The target is a DUF1488 family protein from Rhodospirillales, possibly a single domain of it.

Target sequence: MALTFLNETPVYNPDRETLRMVGIAASGHVVCRVTKPAILACEQVAEASPTQLLEIFSRHRDLFEKTAQQKYLTGGQQPDGSILIGS

Starting antibody Fv, with heavy (HC) and light (LC) chains each numbered sequentially: VH: QVQLVQSGAEVKKPGASVKLSCKASGFIFLLYDMSWVRQAPGQGLEWMGEIDPSDGETNYAQKFQGRVTITADTSTSTAYMELSSLRSEDTAVYYCARDLGGQFGSDGPKLLSGLGSWGQGTLVTVSS VL: DIQMTQSPSSLSASVGDKVTITCHASQGTSNRLAWYQQKPGKAPKPLIYAASNLASGVPSRFSGGGSGADYTLTISSLQPEDFATYYCQQQYKTPWTFGQGTKVEIK

Predicted starting complex, target first:
């Protein structure tokens, strides 16, 4: 069963410097986290505010969703079942 | 409809522990951090700590480190807060609240960050 | 920890008055500042996110301003239902500290 993403606004956590989004698969909800470095790399910027990070993510959301879908299909989930993009 | 429903009032003796619950509905529990905030009678609000229910990671205010334990049960969408070694100054109303983190609102790219939804509060009375 | 100091601690005002409450942070918080209203016996209610963005359902007589370390909450024309205690909270660095509160009373 393919991983599909909910049309929910993602939530950025500035303390953990990660963005959280949730997808749906046969197993239920799958949490996906995207790191600040991965977001910055999309536009080759050195630093961004939380607002700017959300804007960059929004412009490249399809990339992050496709990356998560590929990790889901190829066994790239973390031990807790979540997906991490950018380490 | 976002709802946070907390467990009922507690009366405890000094030295005991208390464990409060906060059942969430109307939103994706895994997506948001849950905070616990207390308010002693006639006093202001005091942030105690938070949990990311998706992986169980917690962050506590230093004042409560070692006495507070925040947990979440994702199968029931319920957050818990346990406070040990209770003293009379721990008498307070304890709230859970959904932390919006950083996200955009429905009106476009406005940052929303703060405690957007609150439980009704649970009074804990600590007396000899 | 970032200390949040509100001014005044309390005030008395008449219906229709303009009320301004200030919140000073011990270091800059990059507009990551929320305001809450609390009535006796009730949970706090969010008013303002990110220094200036009104929460859903909040009347337009409420507004937030400021930047850096100094923020304001303004009620342009005080209404009977606005008698409450108001709290600021910084959202920049844990612990997410609150101001001590400002009690607004009817004169």
């Amino acid at each position: 069963m393919a991983l599909t993403f909910l049309n929910e606004t993602p939530v950025y956590n500035p303390d953990r410097e990660t963005l959280r989004m949730v997808g749906i698969a046969a197993s239920g909800h799958v949490v996906c986290r995207v790191t600040k470095p991965a977001i910055l790399a999309c536009e080759q910027v050195a630093e961004a505010s939380p607002t700017q990070l959300l804007e960059i993510f929004s412009r490249h959301r399809d990339l992050f969703e496709k990356t998560a879908q590929q990790k889901y299909l190829t066994g790239g989930q973390q031990p807790d079942g979540s997906i991490l993009i950018g380490s | 409809q976002v709802q946070l429903v907390q467990s009922g009032a507690e009366v405890k003796k000094p030295g005991a522990s208390v464990k409060l619950s906060c059942k969430a509905s109307g939103f994706i529990f895994l997506l948001y951090d849950m905070s616990w905030v207390r308010q002693a009678p006639g006093q202001g609000l005091e942030w105690m700590g938070e949990i990311d229910p998706s992986d169980g990671e917690t962050n506590y205010a230093q004042k409560f480190q070692g006495r507070v334990t925040i947990t979440a049960d994702t199968s029931t969408s319920t957050a818990y807060m346990e406070l040990s070694s209770l003293r009379s100054e721990d008498t307070a109303v304890y709230y859970c609240a959904r932390d919006l983190g950083g996200q955009f609102g429905s009106d476009g790219p406005k940052l929303l960050s703060g405690l957007g939804s609150w439980g009704q509060g649970t009074l804990v009375t600590v007396s000899s | 920890d970032i200390q949040m100091t509100q001014s005044p601690s309390s005030l008395s005002a008449s219906v229709g008055d303009k009320v301004t409450i200030t919140c000073h942070a011990s270091q800059g918080t990059s507009n990551r500042l929320a305001w809450y209203q609390q009535k006796p016996g009730k949970a706090p209610k969010p008013l303002i996110y990110a220094a200036s963005n009104l929460a859903s359902g909040v009347p337009s007589r409420f507004s937030g301003g400021g930047s850096g370390a100094d923020y304001t909450l303004t009620i342009s024309s005080l209404q009977p239902e606005d008698f409450a205690t108001y709290y600021c909270q910084q959202q920049y660095k844990t612990p997410w500290t609150f101001g001590q509160g400002t009690k607004v009373e009817i004169k």

All structures here are modeled, and every binding outcome is a prediction drawn from them, not a measurement.

## Variant 1

HC p.Asp55Tyr/p.Phe104Tyr with LC p.Arg32Leu reduces predicted binding, so the starting design remains the current lead. In the lead, HC Asp55 in CDR-H2 forms salt bridges with target Arg16 and Arg33, HC Phe104 in CDR-H3 rests against target Thr9 and Leu54, and LC Arg32 against target Pro14. The variant has no reliable pose. Losing the acid is a plausible cost, but the changes cannot be separated.

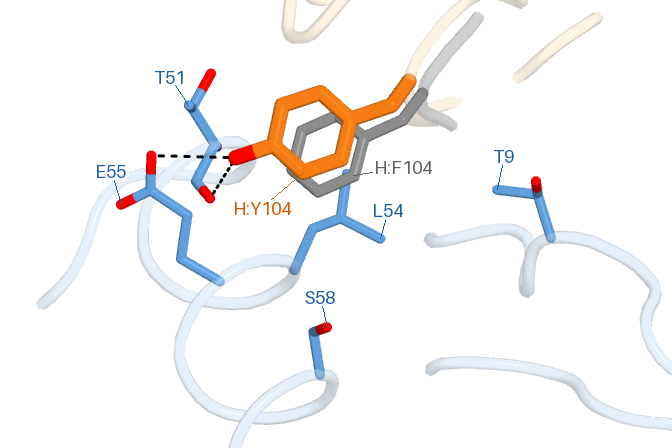
HC p.Phe104Tyr near target Thr9, Thr51, Leu54 and Glu55, with the old side chain gray, the new one orange and target residues blue. Each close-up shows one of several predicted models, with close polar atoms joined by dashes; the text counts only contacts that most of the models share.

## Variant 2

HC p.Ser54Gln underperforms badly in silico. The small CDR-H2 serine lies against target Val31 and hydrogen-bonds to target Arg33. With glutamine, the complex cannot be modeled with confidence, perhaps because the longer side chain does not fit that arrangement.

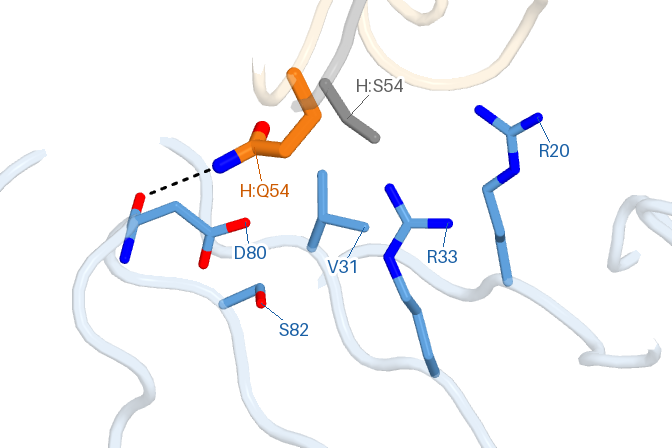
HC p.Ser54Gln with target Arg20, Val31, Arg33, Asp80 and Ser82.

## Variant 3

With HC p.Phe104Ile/p.Ser106Gly and LC p.Thr94Arg, predicted binding falls sharply. Of the original residues, only HC Phe104 makes substantial contact: HC Ser106 has no stable partner, and LC Thr94 only grazes target Asp15. No dependable pose emerges to show which change is responsible.

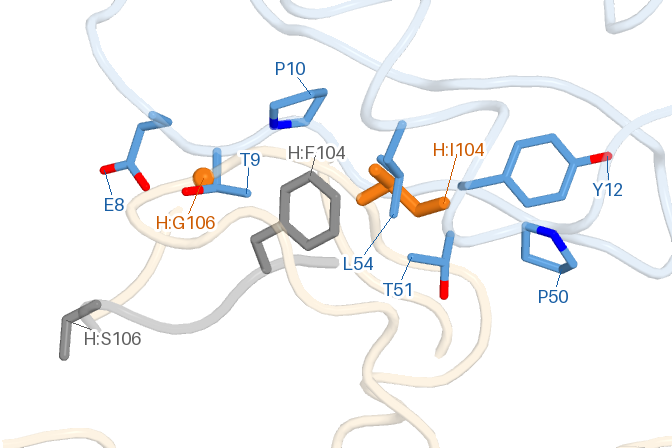
HC p.Phe104Ile/p.Ser106Gly overlaid on the earlier pose, near target Thr9, Pro50, Thr51 and Leu54.

## Variant 4

HC p.Leu31Trp/p.Asp55Ser/p.Leu111Phe greatly reduces predicted binding. HC Leu31 in CDR-H1 nestles among target Val11, Arg20 and Val22 and makes a backbone hydrogen bond to that arginine. Tryptophan may crowd this site, while serine gives up the salt bridges of HC Asp55. HC Leu111 only skims target Thr51. The variant's pose is uncertain, so these explanations are tentative.

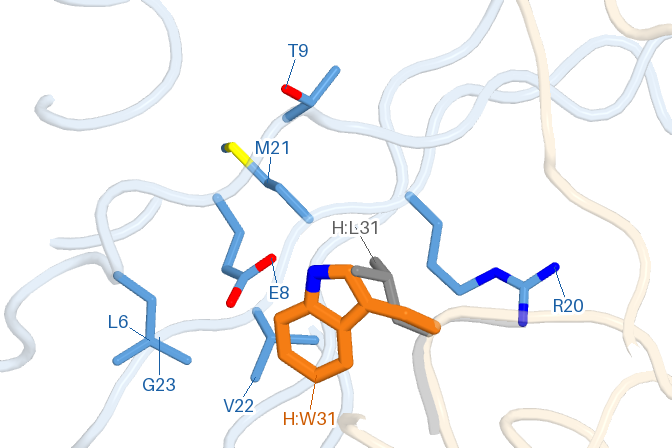
HC p.Leu31Trp overlaid on the earlier pose, near target Leu6, Glu8, Arg20 and Val22.

## Variant 5

HC p.Leu100Thr/p.Gly102Ile/p.Phe104Ile greatly improves predicted binding and becomes the current lead. HC Ile102 keeps the backbone-to-backbone hydrogen bond that glycine made with target Tyr12, and adds packing against target Tyr12, Pro14 and Pro50. HC Ile104 retains target Leu54 but loses Thr9, and HC Thr100, like the leucine, only brushes target Val11. Covering an aromatic ring and two prolines with a hydrophobic side chain is the likeliest source of the gain, though this change is not isolated.

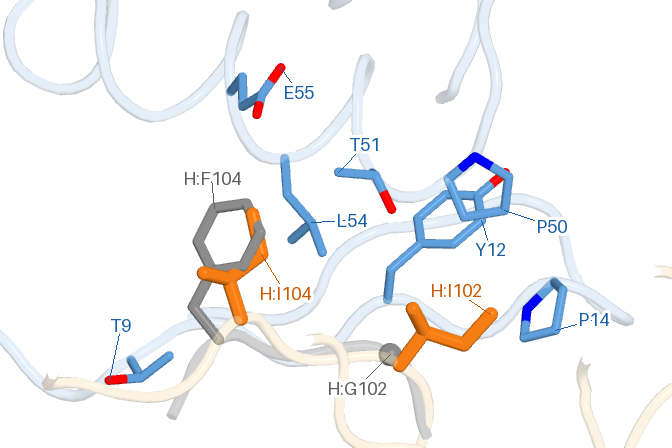
HC p.Gly102Ile/p.Phe104Ile with target Tyr12, Pro14, Pro50 and Leu54.

## Variant 6

HC p.Asp52Leu/p.Ser54Lys/p.Thr100Phe falls far below the current lead in silico. HC Asp52 in CDR-H2 pairs with three target arginines, Arg16, Arg20 and Arg33. The variant binds in a different modeled pose, where HC Leu52 and Phe100 have no lasting contacts and HC Lys54 pairs with target Glu65. Removing an acid and adding a base beside the arginines probably disfavors the original site.

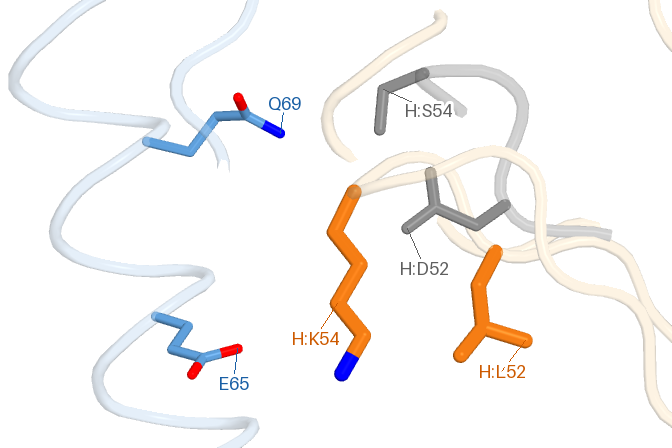
HC p.Ser54Lys/p.Asp52Leu near target Glu65 and Gln69, with the old binder overlaid on the new pose.

## Variant 7

Predicted binding is much reduced by HC p.Asp33Gly/p.Asp52Ala/p.Glu57Tyr. Three acids go at once: HC Asp33 pairs with target Arg20, HC Glu57 with target Arg16, and HC Asp52 with all three arginines. No credible pose results, consistent with this basic patch needing negative charge opposite it.

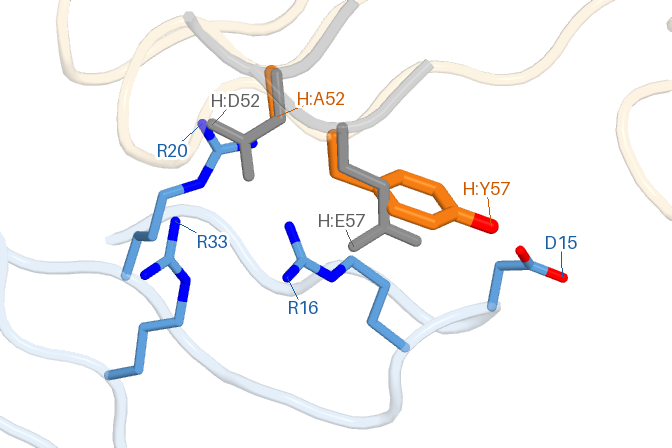
HC p.Glu57Tyr/p.Asp52Ala overlaid on the earlier pose, with target Asp15, Arg16, Arg20 and Arg33.

## Variant 8

HC p.Leu30Val/p.Pro53Ile/p.Asp55Glu also underperforms by a wide margin in silico. In the lead, HC Leu30 lies against target Val31 and makes a backbone hydrogen bond to target Arg20, which HC Pro53 barely reaches. The variant cannot be placed reliably even though HC Glu55 preserves the charge. Altered reach, or a change in loop shape without the proline, could be responsible.

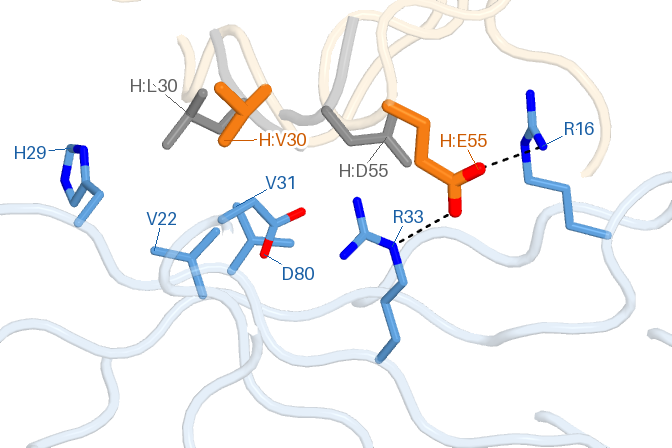
HC p.Asp55Glu/p.Leu30Val with target Arg16, Val31, Arg33 and Asp80.

## Variant 9

HC p.Ser54Gln, now made in the current lead, strongly reduces predicted binding. Glutamine keeps contact with target Val31, reaches target Ser82 and hydrogen-bonds to the backbone of target Asp80, but loses the serine's bond to target Arg33. HC Ile28 gains target His29, while HC Leu30 loses its bond to target Arg20 and HC Asp55 its packing against target Arg33. The new contacts appear not to repay the disturbance around the arginines.

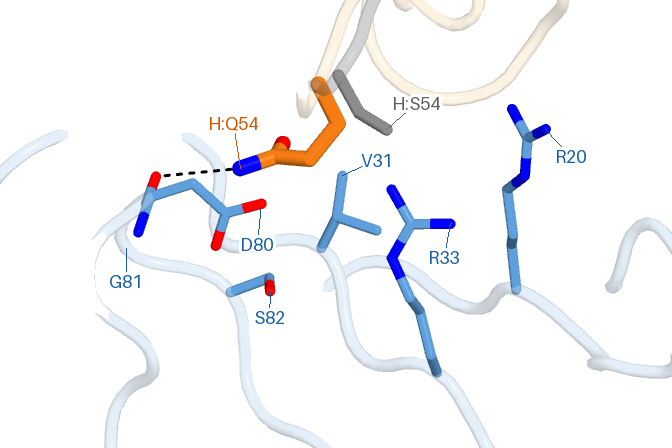
HC p.Ser54Gln with target Arg20, Val31, Arg33, Asp80 and Ser82.

## Variant 10

HC p.Leu30His is far weaker than the current lead in silico. Histidine keeps both the backbone hydrogen bond to target Arg20 and the packing against target Val31, so the contacts do not explain the drop. A polar ring may simply suit valine less well than leucine does.

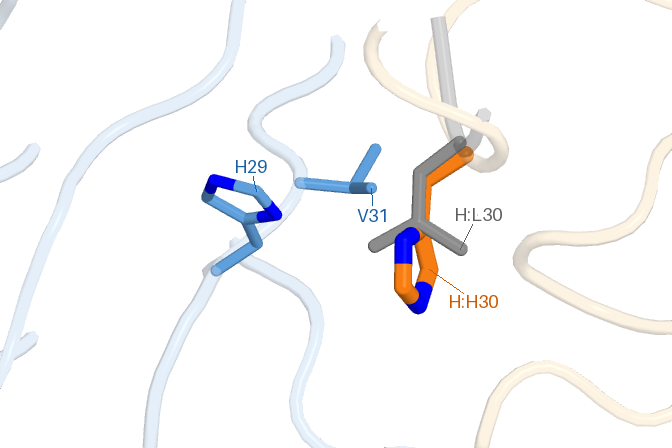
HC p.Leu30His beside target His29 and Val31.

## Variant 11

For HC p.Ile28Phe/p.Ser54Leu/p.Glu57Asp, predicted binding drops steeply. HC Phe28 adds target His29 to its contacts with Leu6, Glu8 and Val22. HC Leu54 spreads across target Arg20, Val31, Arg33, Asp80 and Ser82 but loses the serine's hydrogen bond. HC Asp57 keeps the salt bridge to target Arg16, without the packing.

The other acids change partners. HC Asp33 switches from target Arg20 to Arg16, HC Asp52 loses its bridge to target Arg33, and HC Asp55 loses its bridge to target Arg16. Extra packing seems a poor trade for this charge network.

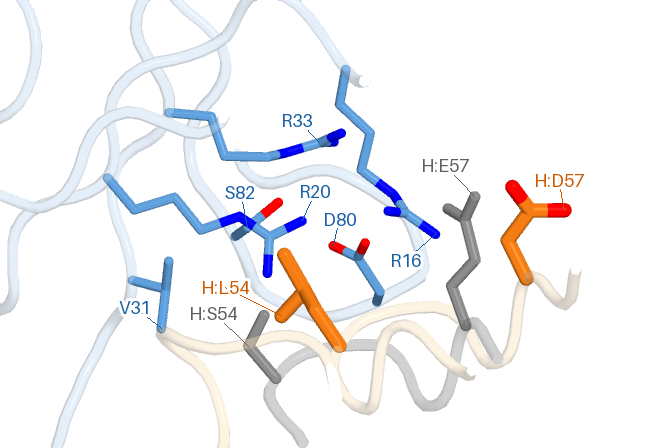
HC p.Ser54Leu/p.Glu57Asp with target Arg16, Arg20, Val31 and Arg33.

## Variant 12

HC p.Ile104Phe outperforms the current lead in silico and replaces it. Isoleucine meets only target Leu54, whereas the restored phenylalanine covers target Thr51, Leu54 and Glu55, so its broad ring probably suits this helix better. This also suggests that the gain in variant 5 comes from HC Ile102, HC Thr100 or both, which are carried forward.

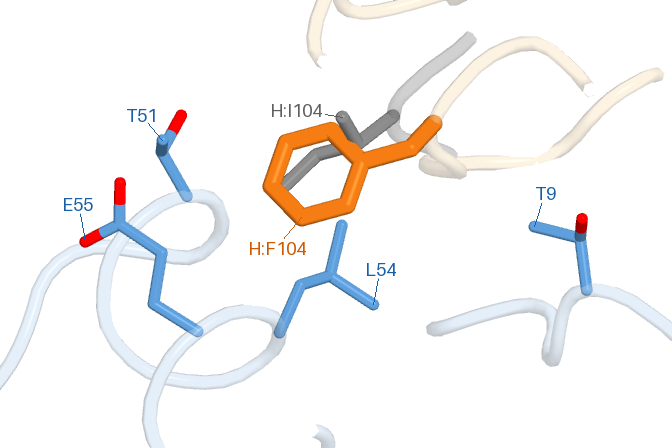
HC p.Ile104Phe with target Thr9, Thr51, Leu54 and Glu55.

## Variant 13

HC p.Pro53Ile/p.Ser54Asn/p.Thr100Lys markedly reduces predicted binding. HC Asn54 reproduces the serine's contacts with target Val31 and Arg33, HC Lys100 still only grazes target Val11, and HC Ile53 loses the proline's faint contact with target Arg20. Elsewhere, HC Leu30 loses its bond to that arginine, and HC Asp55 comes close to the like-charged target Asp80. A shift in CDR-H2 could account for this, but no single change can be blamed.

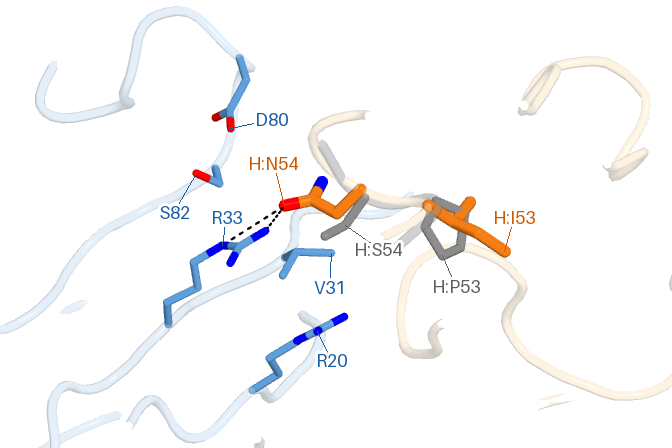
HC p.Ser54Asn/p.Pro53Ile with target Arg20, Val31, Arg33 and Asp80.

## Variant 14

HC p.Asp33Phe underperforms severely in silico. It replaces the CDR-H1 salt bridge to target Arg20 with a bulky neutral ring, and no trustworthy pose remains. Lost charge, crowding or both could be the cause.

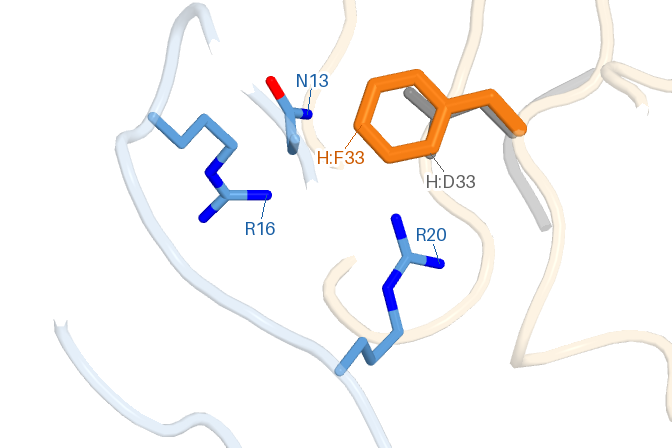
HC p.Asp33Phe overlaid on the earlier pose, with target Asn13, Arg16 and Arg20.

## Variant 15

Predicted binding is greatly reduced with HC p.Leu111Arg. The CDR-H3 leucine lightly touches target Thr51 and Leu54, while arginine finds no consistent contact. So small a loss hardly explains the outcome; the leucine may help support the loop.

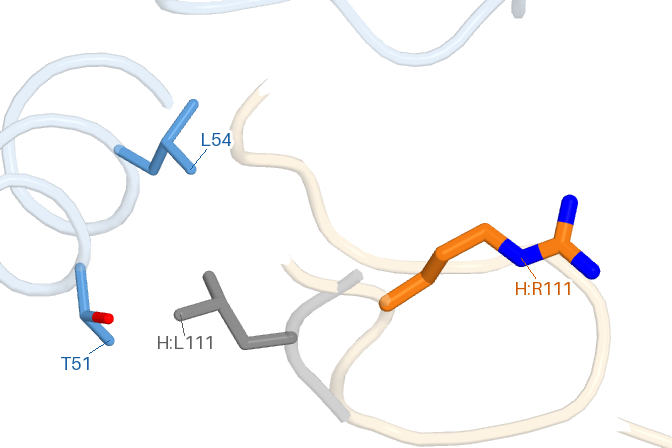
HC p.Leu111Arg near target Thr51 and Leu54.

## Variant 16

HC p.Gly101Tyr trails the current lead by a large margin in silico. Glycine only skirts target Val11 and Tyr12. Tyrosine packs against that valine, and HC Pro109 and Leu111 gain target Leu54 and Pro50, respectively. However, HC Ile102 loses its backbone bond to target Tyr12 and its contact with target Pro14, and HC Asp55 stops packing against target Arg33. The bulky ring probably displaces CDR-H3 from the target strand.

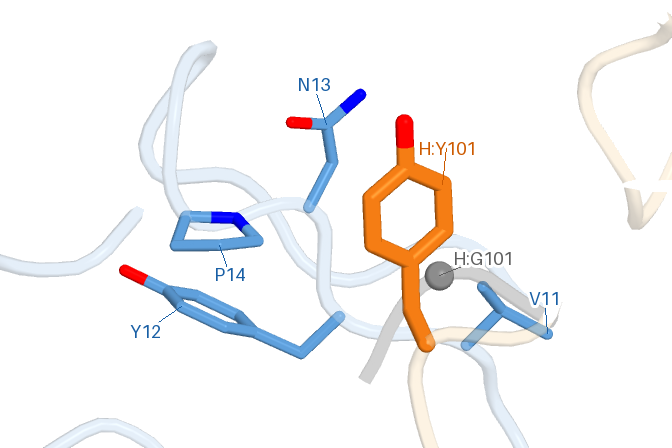
HC p.Gly101Tyr with target Val11, Tyr12, Asn13 and Pro14.

## What the predictions favor

The best design is variant 12, which differs from the start by HC p.Leu100Thr/p.Gly102Ile. Its predicted binding is greatly improved, and its interface is modeled with confidence.

Final sequence: VH: QVQLVQSGAEVKKPGASVKLSCKASGFIFLLYDMSWVRQAPGQGLEWMGEIDPSDGETNYAQKFQGRVTITADTSTSTAYMELSSLRSEDTAVYYCARDTGIQFGSDGPKLLSGLGSWGQGTLVTVSS VL: DIQMTQSPSSLSASVGDKVTITCHASQGTSNRLAWYQQKPGKAPKPLIYAASNLASGVPSRFSGGGSGADYTLTISSLQPEDFATYYCQQQYKTPWTFGQGTKVEIK

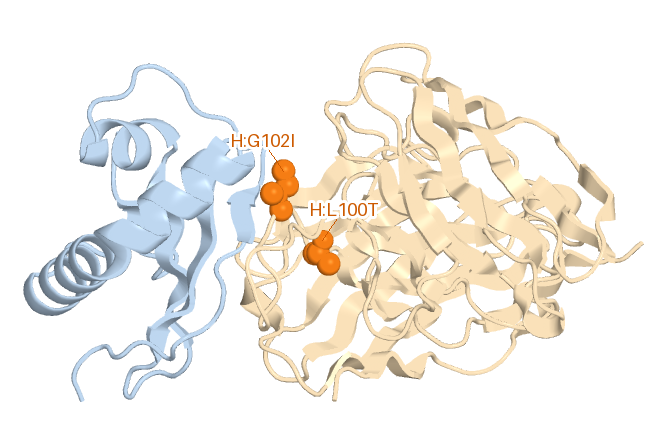
The final complex, with the target pale blue, the binder pale orange and side chains that differ from the start as orange spheres.

The predictions favor acids facing target Arg16, Arg20 and Arg33, supplied by aspartates at HC 33, 52 and 55. Beside them, they favor the small Ser54 and Pro53, although the proline is only ever changed in combination. In CDR-H1, HC Leu30 and Leu31 cover target Val11, Val22 and Val31 while their backbones bond to target Arg20.

In CDR-H3, the favored arrangement is HC Gly101, then a hydrophobic Ile102 that bonds to the target Tyr12 backbone and covers target Pro14 and Pro50, with an aromatic Phe104 against the target Leu54 helix. HC Thr100 accompanies the gain, but its own contribution is unknown. LC Arg32 and Trp96 add contacts with target Pro14 and Asp15, respectively.

The predictions argue against removing those aspartates, enlarging HC 54 or 101, or placing histidine at HC 30 or arginine at HC 111. Added contacts fare poorly when they come at the expense of the arginine network or the backbone hydrogen bonds.